# Fitting an Antibody to the Helices of a Prefoldin Subunit

A helical surface presents ridges of side chains, with hydrophobic and charged groups close together and the backbone's hydrogen bonds already satisfied. To bind it, an antibody must fit its loops around the hydrophobic groups without burying a charge that has no partner. Here the surface belongs to a prefoldin subunit from *Anaeramoeba flamelloides*, and the binder is an antibody Fv. All structures and outcomes come from computational assessment of the interface, not from experiment.

Target sequence: MEIYASKKVIESIYRVQETVKTLEAKYRHASNVLYYKKDDHKRASLALQTLKKLDENDITYRSFGMMFIQVPAPKLLEYKQGVVDNFEKEIKHLEKEIDTIGKQIIQNQDKLVKLVEGAKKKKK

Starting design: VH: EVQLVESGGGVVQPGRSLRLSCAASGFTFLFANMHWVRQAPGKGLEWVAVIDTTPPKQYYADSVKGRFTISRDNSKSTLYLQMNNLRAEDTAVYYCARLQTGVNIPKLVLIVYLDYWGQGTLVTVSS VL: QSVLTQPPSVSAAPGQKVTISCSGSSSLIGDGTVSWYQQLPGTAPKLLIYDDSKRPSGIPDRFSGSKSGTSATLGITGLQTGDEADYYCGTYDSSKKRFVFGGGTKLTVL

Here is the predicted structure of the unmutated complex.
């Protein structure tokens, strides 16, 4: 074993490696959350399409805890549109977050390679 | 589960072109350096090309440089190999493979290996 | 020819031990890490050993790897007929950003 790197260089390598692991976990979590949010958005969008077929005088119900309450069709349509719009906003935020984390992962992976290669060159 | 599935192989005449695809699933494709490795009938493994991620750069074996182009579509998690001006010696099974990396800190070296391989797709270049 | 040199073939009886060598330059083997790949007849290669001596999950401990100087060694104990395969060593040339394979070794059991 022919290691000549200082203790501080080795500690830097460990820190960057841990940073990459942390960022990768955050990326996987955010990607998984995004996957389910897109599925939720799709289901809410289909329900909204179904509600748009209702006459304004039709009686509808929405869940309220463990029970249902009576809601006029136009009011339920407005509520479901708001749910769809909120999913769209959350999806945009998650996509931006995932992009930011991905760039950070790539930057730290490059840093790790450079630290290891720099330590290798000094020992030669 | 990590899966790599090659497609696009077939029989072609010398001088013609062929495009191979490798569909990836079960991992974050964006972060993976991807490789093509080929094996002529009855012969050993020959590394062909790599496309890395930071920055996206391509590297080729001398035997294919100028004729083959490796590329990726991260939105489709798909790796490609465009093979132009094919020759008889390009006849082989073509594998895609994922590069895995790490650091062996006591030795201060990179750990680098091909951890998952596809099933391969056969390319035959014949008159 | 290959920059990583392996014997073209080795053989041994069931239950015995065999070793397969892989020789190369100091930059490829000495200063790098070696991986080994098993290719059973008619199948794709499979990772067997990485980081000179580590086994991925699912690889039995009768497969071992070691490295000394510019030579790496794959060891297989308790040979089985199902171990009959081609075995390749591989390294990554970080200066050229390319992977390099040995020429391969055909293991015959019996």
């Amino acid at each position: 074993m022919e290691i000549y790197a200082s203790k501080k260089v080795i500690e830097s390598i460990y820190r960057v490696q841990e940073t990459v692991k942390t960022l990768e976990a955050k990326y996987r979590h955010a990607s998984n959350v995004l996957y389910y949010k897109k599925d939720d958005h799709k289901r809410a969008s289909l329900a909204l399409q179904t509600l748009k077929k209702l006459d304004e005088n039709d009686i509808t119900y929405r869940s309220f805890g463990m029970m249902f309450i009576q809601v006029p069709a136009p009011k339920l349509l407005e509520y479901k549109q708001g749910v769809v719009d909120n999913f769209e906003k959350e999806i945009k935020h998650l996509e931006k977050e995932i992009d930011t984390i991905g760039k950070q992962i790539i930057q730290n992976q490059d840093k790790l390679v450079k630290l290891v290669e720099g330590a290798k060159k000094k020992k030669k | 589960e990590v899966q790599l599935v090659e497609s696009g192989g077939g029989v072609v005449q010398p001088g013609r072109s062929l495009r191979l695809s490798c569909a990836a699933s079960g991992f974050t494709f964006l972060f993976a350096n991807m490789h093509w490795v080929r094996q002529a009938p009855g012969k050993g493994l020959e590394w062909v090309a790599v496309i890395d991620t930071t920055p996206p750069k391509q590297y080729y074996a001398d035997s294919v440089k100028g004729r083959f182009t490796i590329s990726r579509d991260n939105s489709k998690s798909t790796l490609y190999l465009q093979m132009n001006n094919l020759r008889a010696e390009d006849t082989a099974v073509y594998y895609c493979a994922r590069l895995q990396t790490g650091v062996n800190i006591p030795k201060l070296v990179l750990i680098v290996y091909l951890d998952y391989w596809g099933q391969g797709t056969l390319v035959t270049v014949s008159s | 020819q290959s920059v990583l040199t392996q014997p073209p073939s080795v053989s041994a009886a069931p239950g015995q031990k065999v070793t397969i060598s892989c020789s190369g330059s100091s930059s490829l083997i000495g200063d790098g890490t070696v991986s080994w790949y098993q290719q059973l007849p008619g199948t794709a290669p499979k990772l067997l050993i990485y980081d000179d001596s580590k086994r991925p999950s699912g690889i039995p401990d009768r497969f071992s790897g070691s490295k000394s100087g510019t030579s790496a060694t794959l060891g297989i104990t308790g040979l089985q007929t199902g171990d009959e395969a081609d075995y390749y060593c591989g390294t990554y040339d970080s200066s050229k950003k390319r992977f390099v394979f040995g020429g391969g070794t055909k293991l015959t059991v019996l």

HC and LC mark the antibody's heavy and light chains, numbered sequentially along each chain shown.

In the starting design, CDR-H1 lays HC Thr28 against target Tyr27, and HC Phe31 against target Tyr27, Gly102 and Ile105. In CDR-H3, HC Val103 meets target Leu112 and Val116, HC Ile105 meets target Ile13 and Tyr14, HC Leu108 meets target Ile3 and Ala5, and HC Leu110 meets target Val113 and Val116. LC Asp31 rests against target Lys120 and shares a backbone hydrogen bond with it.

## The hydrophobic contacts of CDR-H1 and CDR-H3

The first mutant combines HC T28K, L108F and L110A, and is a poorer predicted binder than the start. No reliable bound arrangement emerges, so only the old contacts guide interpretation. Alanine may be too short to cover target Val113 and Val116, but the lysine and the bulkier phenylalanine could also contribute.

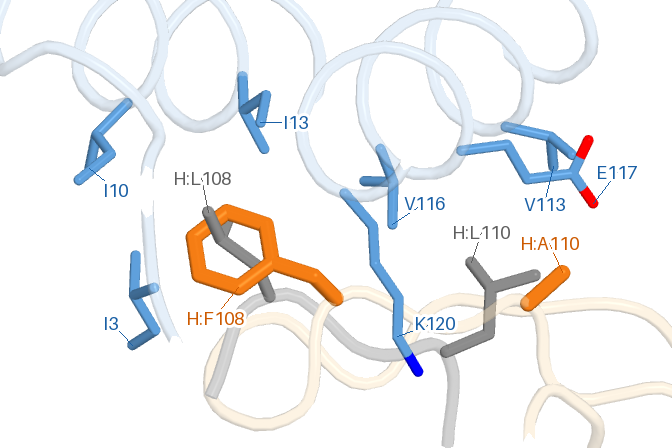
HC L108F and L110A are shown with target Ile3, Val113 and Val116, with old side chains gray, new ones orange and target residues blue. These views use one predicted model apiece and draw its polar contacts as dashes; the description keeps to bonds found in a majority of the models.

With HC I105L and V109F, computed binding goes down. The leucine retains isoleucine's partners, target Ile13 and Tyr14. HC Val109 only grazes target Val116, whereas phenylalanine lies against target Lys120. These contacts do not explain the decline, and they show that added packing need not improve a design.

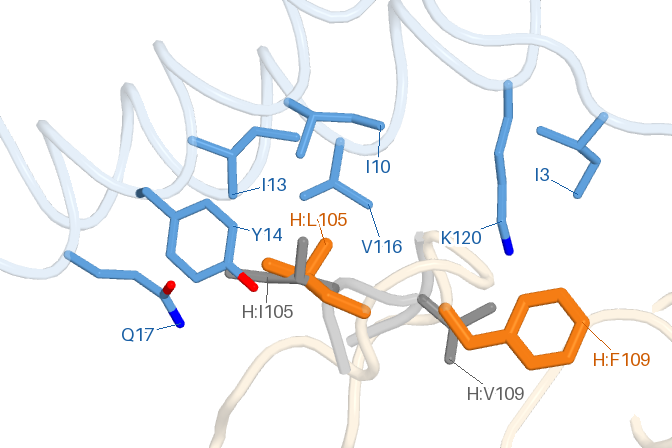
HC I105L and V109F appear with target Ile13, Tyr14, Val116 and Lys120.

Pairing HC F31L with I105R weakens predicted binding. The antibody cannot be placed with confidence. Arginine would bring a charge to the largely nonpolar patch of target Ile13 and Tyr14, while leucine removes the ring beside target Tyr27. Either could be costly.

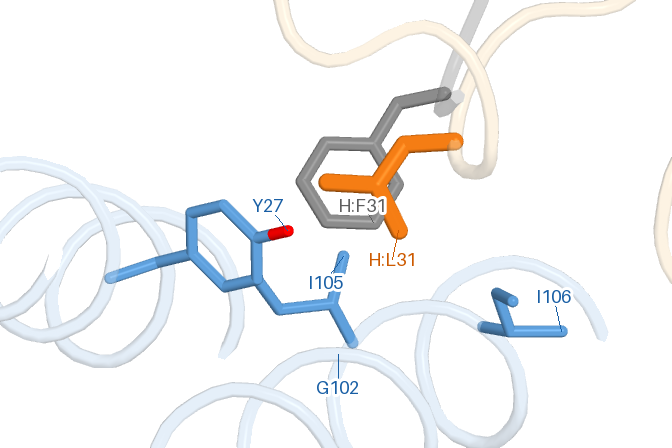
HC F31L is drawn with target Tyr27, Gly102, Ile105 and Ile106.

The mutant carrying HC F31L, HC L108G and LC D31S scores far below the start. Its bound geometry is again uncertain. Three original contact sites change together, and glycine both removes the side chain that meets target Ile3 and Ala5 and probably loosens CDR-H3.

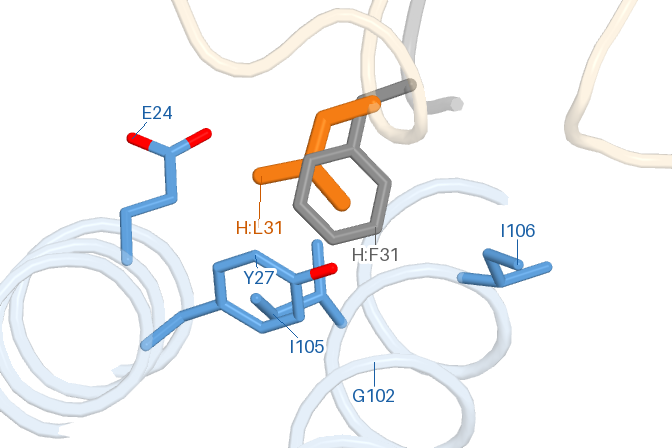
HC F31L is seen among target Glu24, Tyr27, Gly102 and Ile105.

HC F31I, T54E and L110Y together make a poorer predicted binder. The isoleucine touches target Glu24, Ile105 and Ile106 but gives up target Tyr27 and Gly102. Glutamate leans on target Ile106, which threonine only brushes, bringing charge near a hydrophobic group. Tyrosine keeps target Val113 but loses target Val116. The new packing apparently fails to compensate for the old.

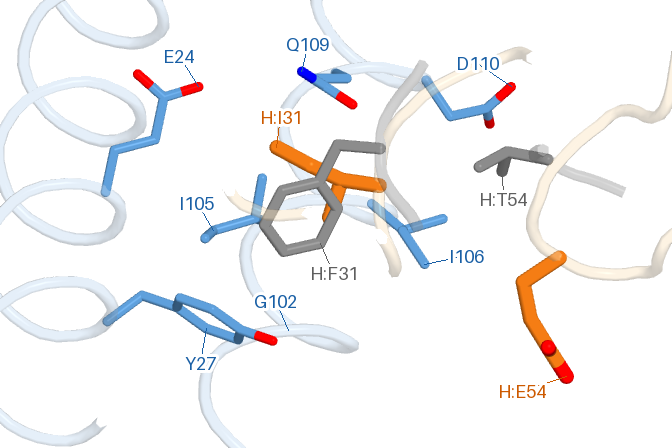
HC F31I and T54E are shown near target Glu24, Tyr27, Ile105 and Ile106.

## Around target Tyr27 and the neighbouring helices

HC T28V with K107L leaves computed binding about the same. Valine, similar to threonine in shape, maintains the contact with target Tyr27, suggesting that the hydroxyl is dispensable. HC position 107 trades a glancing contact with target Ile3 for one with target Lys123, and HC Val103 gains target Ile13. Neither substitution is carried forward.

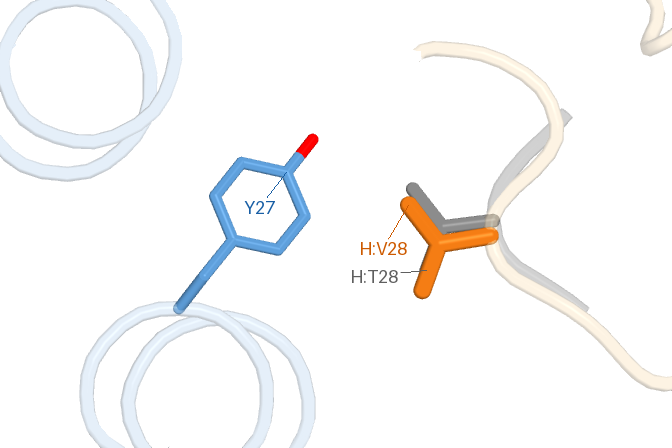
HC T28V is drawn beside target Tyr27.

The combination of HC T28I, L30Q and P55G is a better predicted binder. Isoleucine continues to pack against target Tyr27, and glutamine replaces leucine's marginal contact with a hydrogen bond to the same residue. Tyrosine offers both a ring and a hydroxyl, so a hydrophobic and a polar partner plausibly suit it. HC position 55 has no lasting contact before or after, though glycine may relax CDR-H2. The contributions cannot be separated, and all three substitutions enter the best design so far.

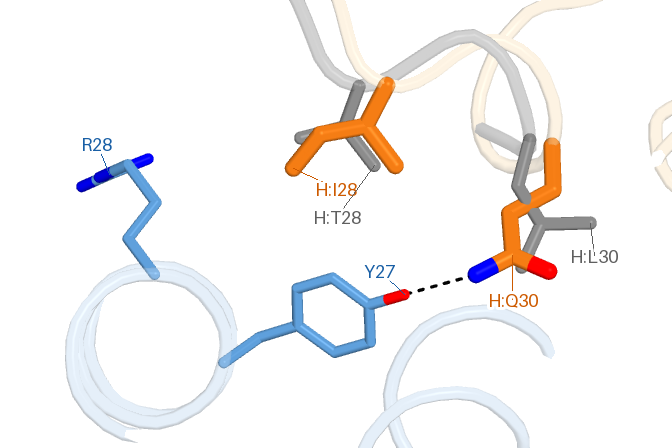
HC T28I and L30Q appear with target Tyr27 and Arg28.

On this background, HC F31Y with LC D31S makes predicted binding far weaker. Tyrosine keeps target Tyr27, Gly102 and Ile106 but loses target Ile105, perhaps because its hydroxyl displaces the ring. LC Asp31, which in this background forms a salt bridge with target Lys124, becomes a serine that scarcely reaches target Lys120. A salt bridge from LC Lys97 to target Glu117 also disappears, so lost charge pairing may share the blame.

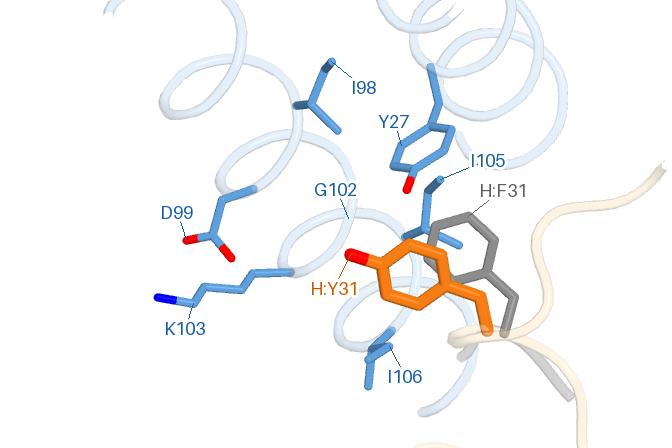
HC F31Y is shown among target Tyr27, Gly102, Ile105 and Ile106.

HC F31G, I105V and L110V give a mutant that scores below the best design so far. Glycine retains only a faint contact with target Ile106. HC Val105 still meets target Ile13 and Tyr14, but HC Val110 holds target Val113 without Val116. The antibody shifts: HC Ile28 gains target Gly102, while the HC Gln30 hydrogen bond and the LC Lys97 salt bridge are lost. Shrinking side chains can evidently disturb contacts elsewhere.

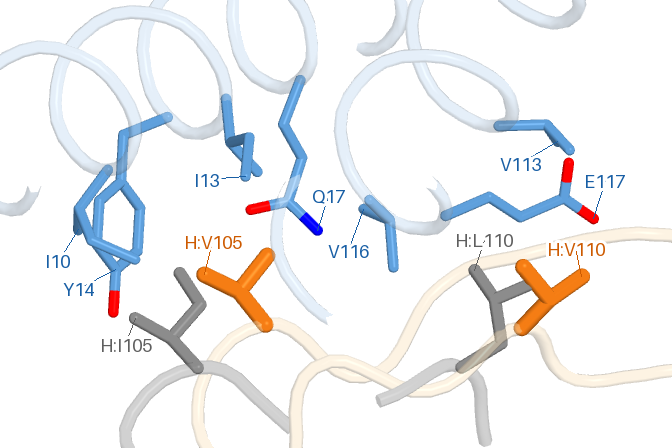
HC I105V and L110V are drawn with target Ile13, Tyr14, Val113 and Val116.

## The helix from target Gly102 to Glu117

With HC A32Y and T54S, computed binding goes up sharply. Neither alanine nor tyrosine at HC position 32 touches the target steadily, and serine gives up threonine's packing against target Ile106. The LC Lys97 salt bridge to target Glu117 is lost too, so the contacts do not explain the gain. Tyrosine might brace the loops from within, but that is conjecture. Both substitutions are kept, and this mutant becomes the best design so far.

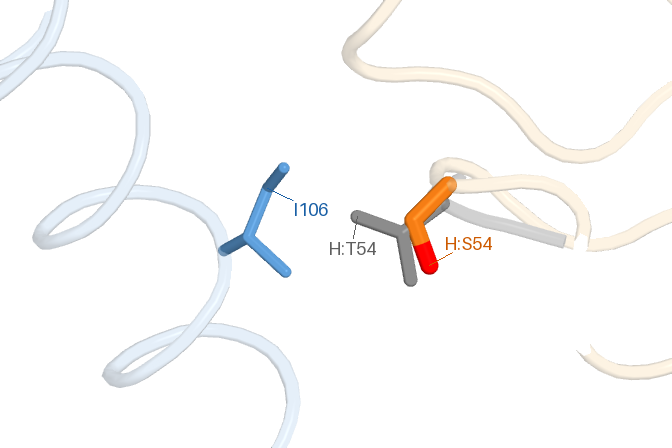
HC T54S is shown with target Ile106.

Adding HC F31H and L110W produces a far poorer predicted binder. Histidine contacts target Gly102, Ile105 and Ile106 but lets go of target Tyr27. Tryptophan keeps target Val113 and Val116 and exchanges leucine's packing against target Glu117 for a hydrogen bond, while LC Asp31 loses its bond to target Lys120. A more polar ring at one site and extra bulk at the other may outweigh the new bond.

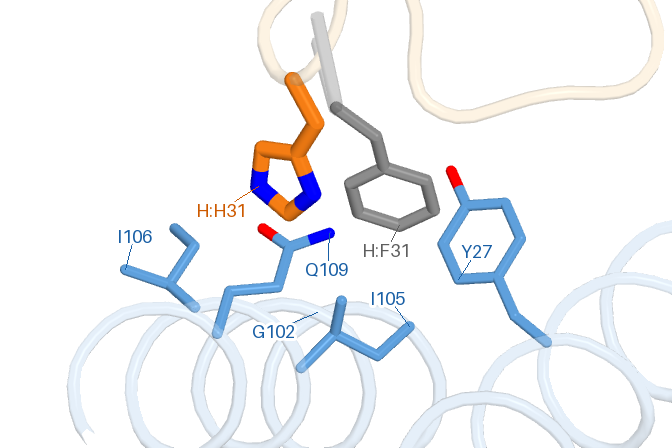
HC F31H appears with target Tyr27, Gly102, Ile105 and Ile106.

For HC Q30D, F31N and I105A, predicted binding is much weaker. No dependable model of the complex results. Aspartate is shorter than glutamine and may miss the hydrogen bond to target Tyr27, while asparagine and alanine remove much of the hydrophobic surface of HC Phe31 and Ile105.

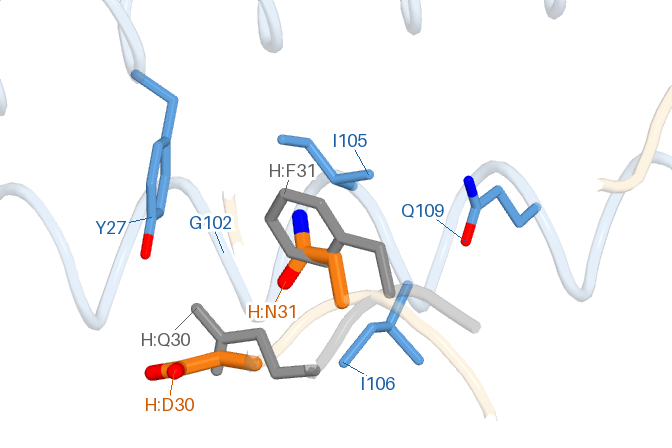
HC Q30D and F31N are seen near target Tyr27, Gly102 and Ile105.

HC F31Q with L110Y scores far below the best design so far. The new contacts are uncertain because the antibody finds no convincing placement. Glutamine's amide is probably a poor replacement for a ring against target Tyr27, Gly102 and Ile105, and tyrosine may fit target Val113 and Val116 less well than leucine does.

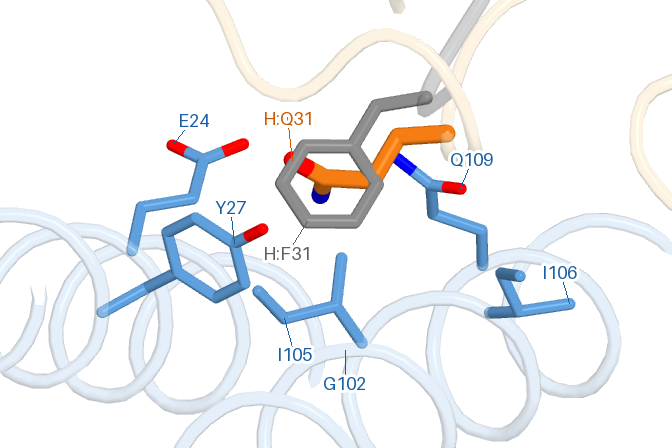
HC F31Q is drawn with target Tyr27, Gly102, Ile105 and Gln109.

## The margins of the binding loops

When HC T53I is paired with LC S94F, computed binding goes down steeply. Threonine lightly touches target Ile106 and Gln109, whereas isoleucine packs against target Ile106 alone. Serine brushes target Glu117, but phenylalanine finds no stable partner, and HC Leu110 also loses that glutamate. These modest changes hardly explain so large a fall, although the bigger side chains may distort their loops.

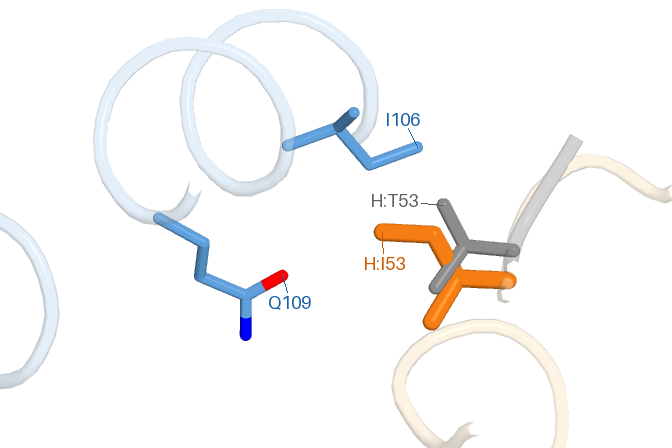
HC T53I is shown beside target Ile106 and Gln109.

The mutant with HC I105L, HC P106Y and LC D31Y scores about level with the best design so far. Leucine keeps target Ile13 but loses target Tyr14, and HC position 106 still makes no steady contact. LC Tyr31 rests on target Met1 in place of the hydrogen bond to target Lys120, while LC Lys97 regains its salt bridge with target Glu117. Gains and losses may cancel, and none of these substitutions is retained.

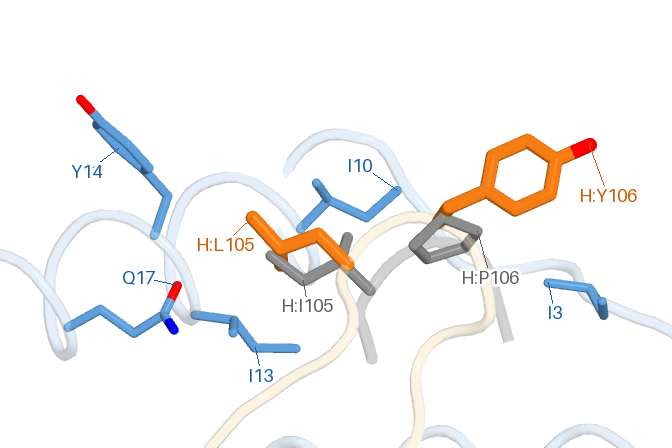
HC I105L and P106Y appear with target Ile10, Ile13, Tyr14 and Gln17.

## The interface as a whole

The best design overall carries HC T28I, L30Q, A32Y, T54S and P55G. It is a far better predicted binder than the start, and its interface is modelled with moderate confidence.

Final design: VH: EVQLVESGGGVVQPGRSLRLSCAASGFIFQFYNMHWVRQAPGKGLEWVAVIDTSGPKQYYADSVKGRFTISRDNSKSTLYLQMNNLRAEDTAVYYCARLQTGVNIPKLVLIVYLDYWGQGTLVTVSS VL: QSVLTQPPSVSAAPGQKVTISCSGSSSLIGDGTVSWYQQLPGTAPKLLIYDDSKRPSGIPDRFSGSKSGTSATLGITGLQTGDEADYYCGTYDSSKKRFVFGGGTKLTVL

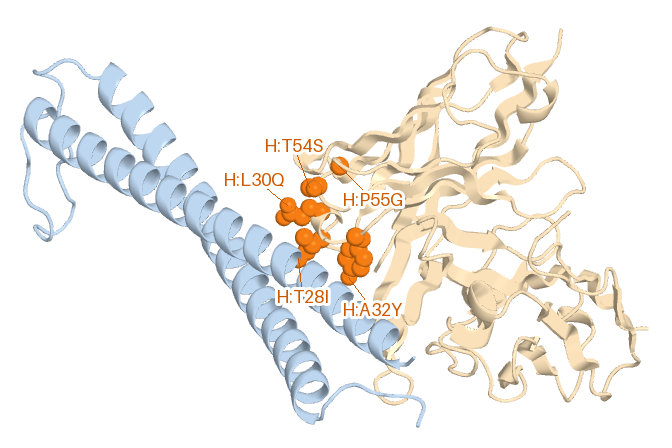
The final complex has the target in pale blue and the binder in pale orange, with side chains that differ from the start as orange spheres.

The predictions favor closely fitted hydrophobic side chains with polar partners alongside. In CDR-H1, HC Phe31 spans target Tyr27, Gly102 and Ile105, supported by a branched residue at HC position 28 and a hydrogen-bonding glutamine at HC position 30. In CDR-H3, aliphatic residues carry the interface: HC Val103 on target Leu112 and Val116, HC Ile105 on target Ile13 and Tyr14, HC Leu108 now on target Ala119, and HC Leu110 on target Val113, Val116 and Glu117. LC Asp31 adds a backbone hydrogen bond that appears replaceable. HC Tyr32 and Ser54 are favored as a pair, despite lacking steady contacts.

The predictions argue against replacing HC Phe31, shrinking or enlarging HC Leu110, putting a charged or smaller residue at HC position 105, or adding hydrophobic bulk at HC position 53 and LC position 94 together. Each such mutant scores lower, but no substitution is tested alone, so these preferences remain inferences from combinations.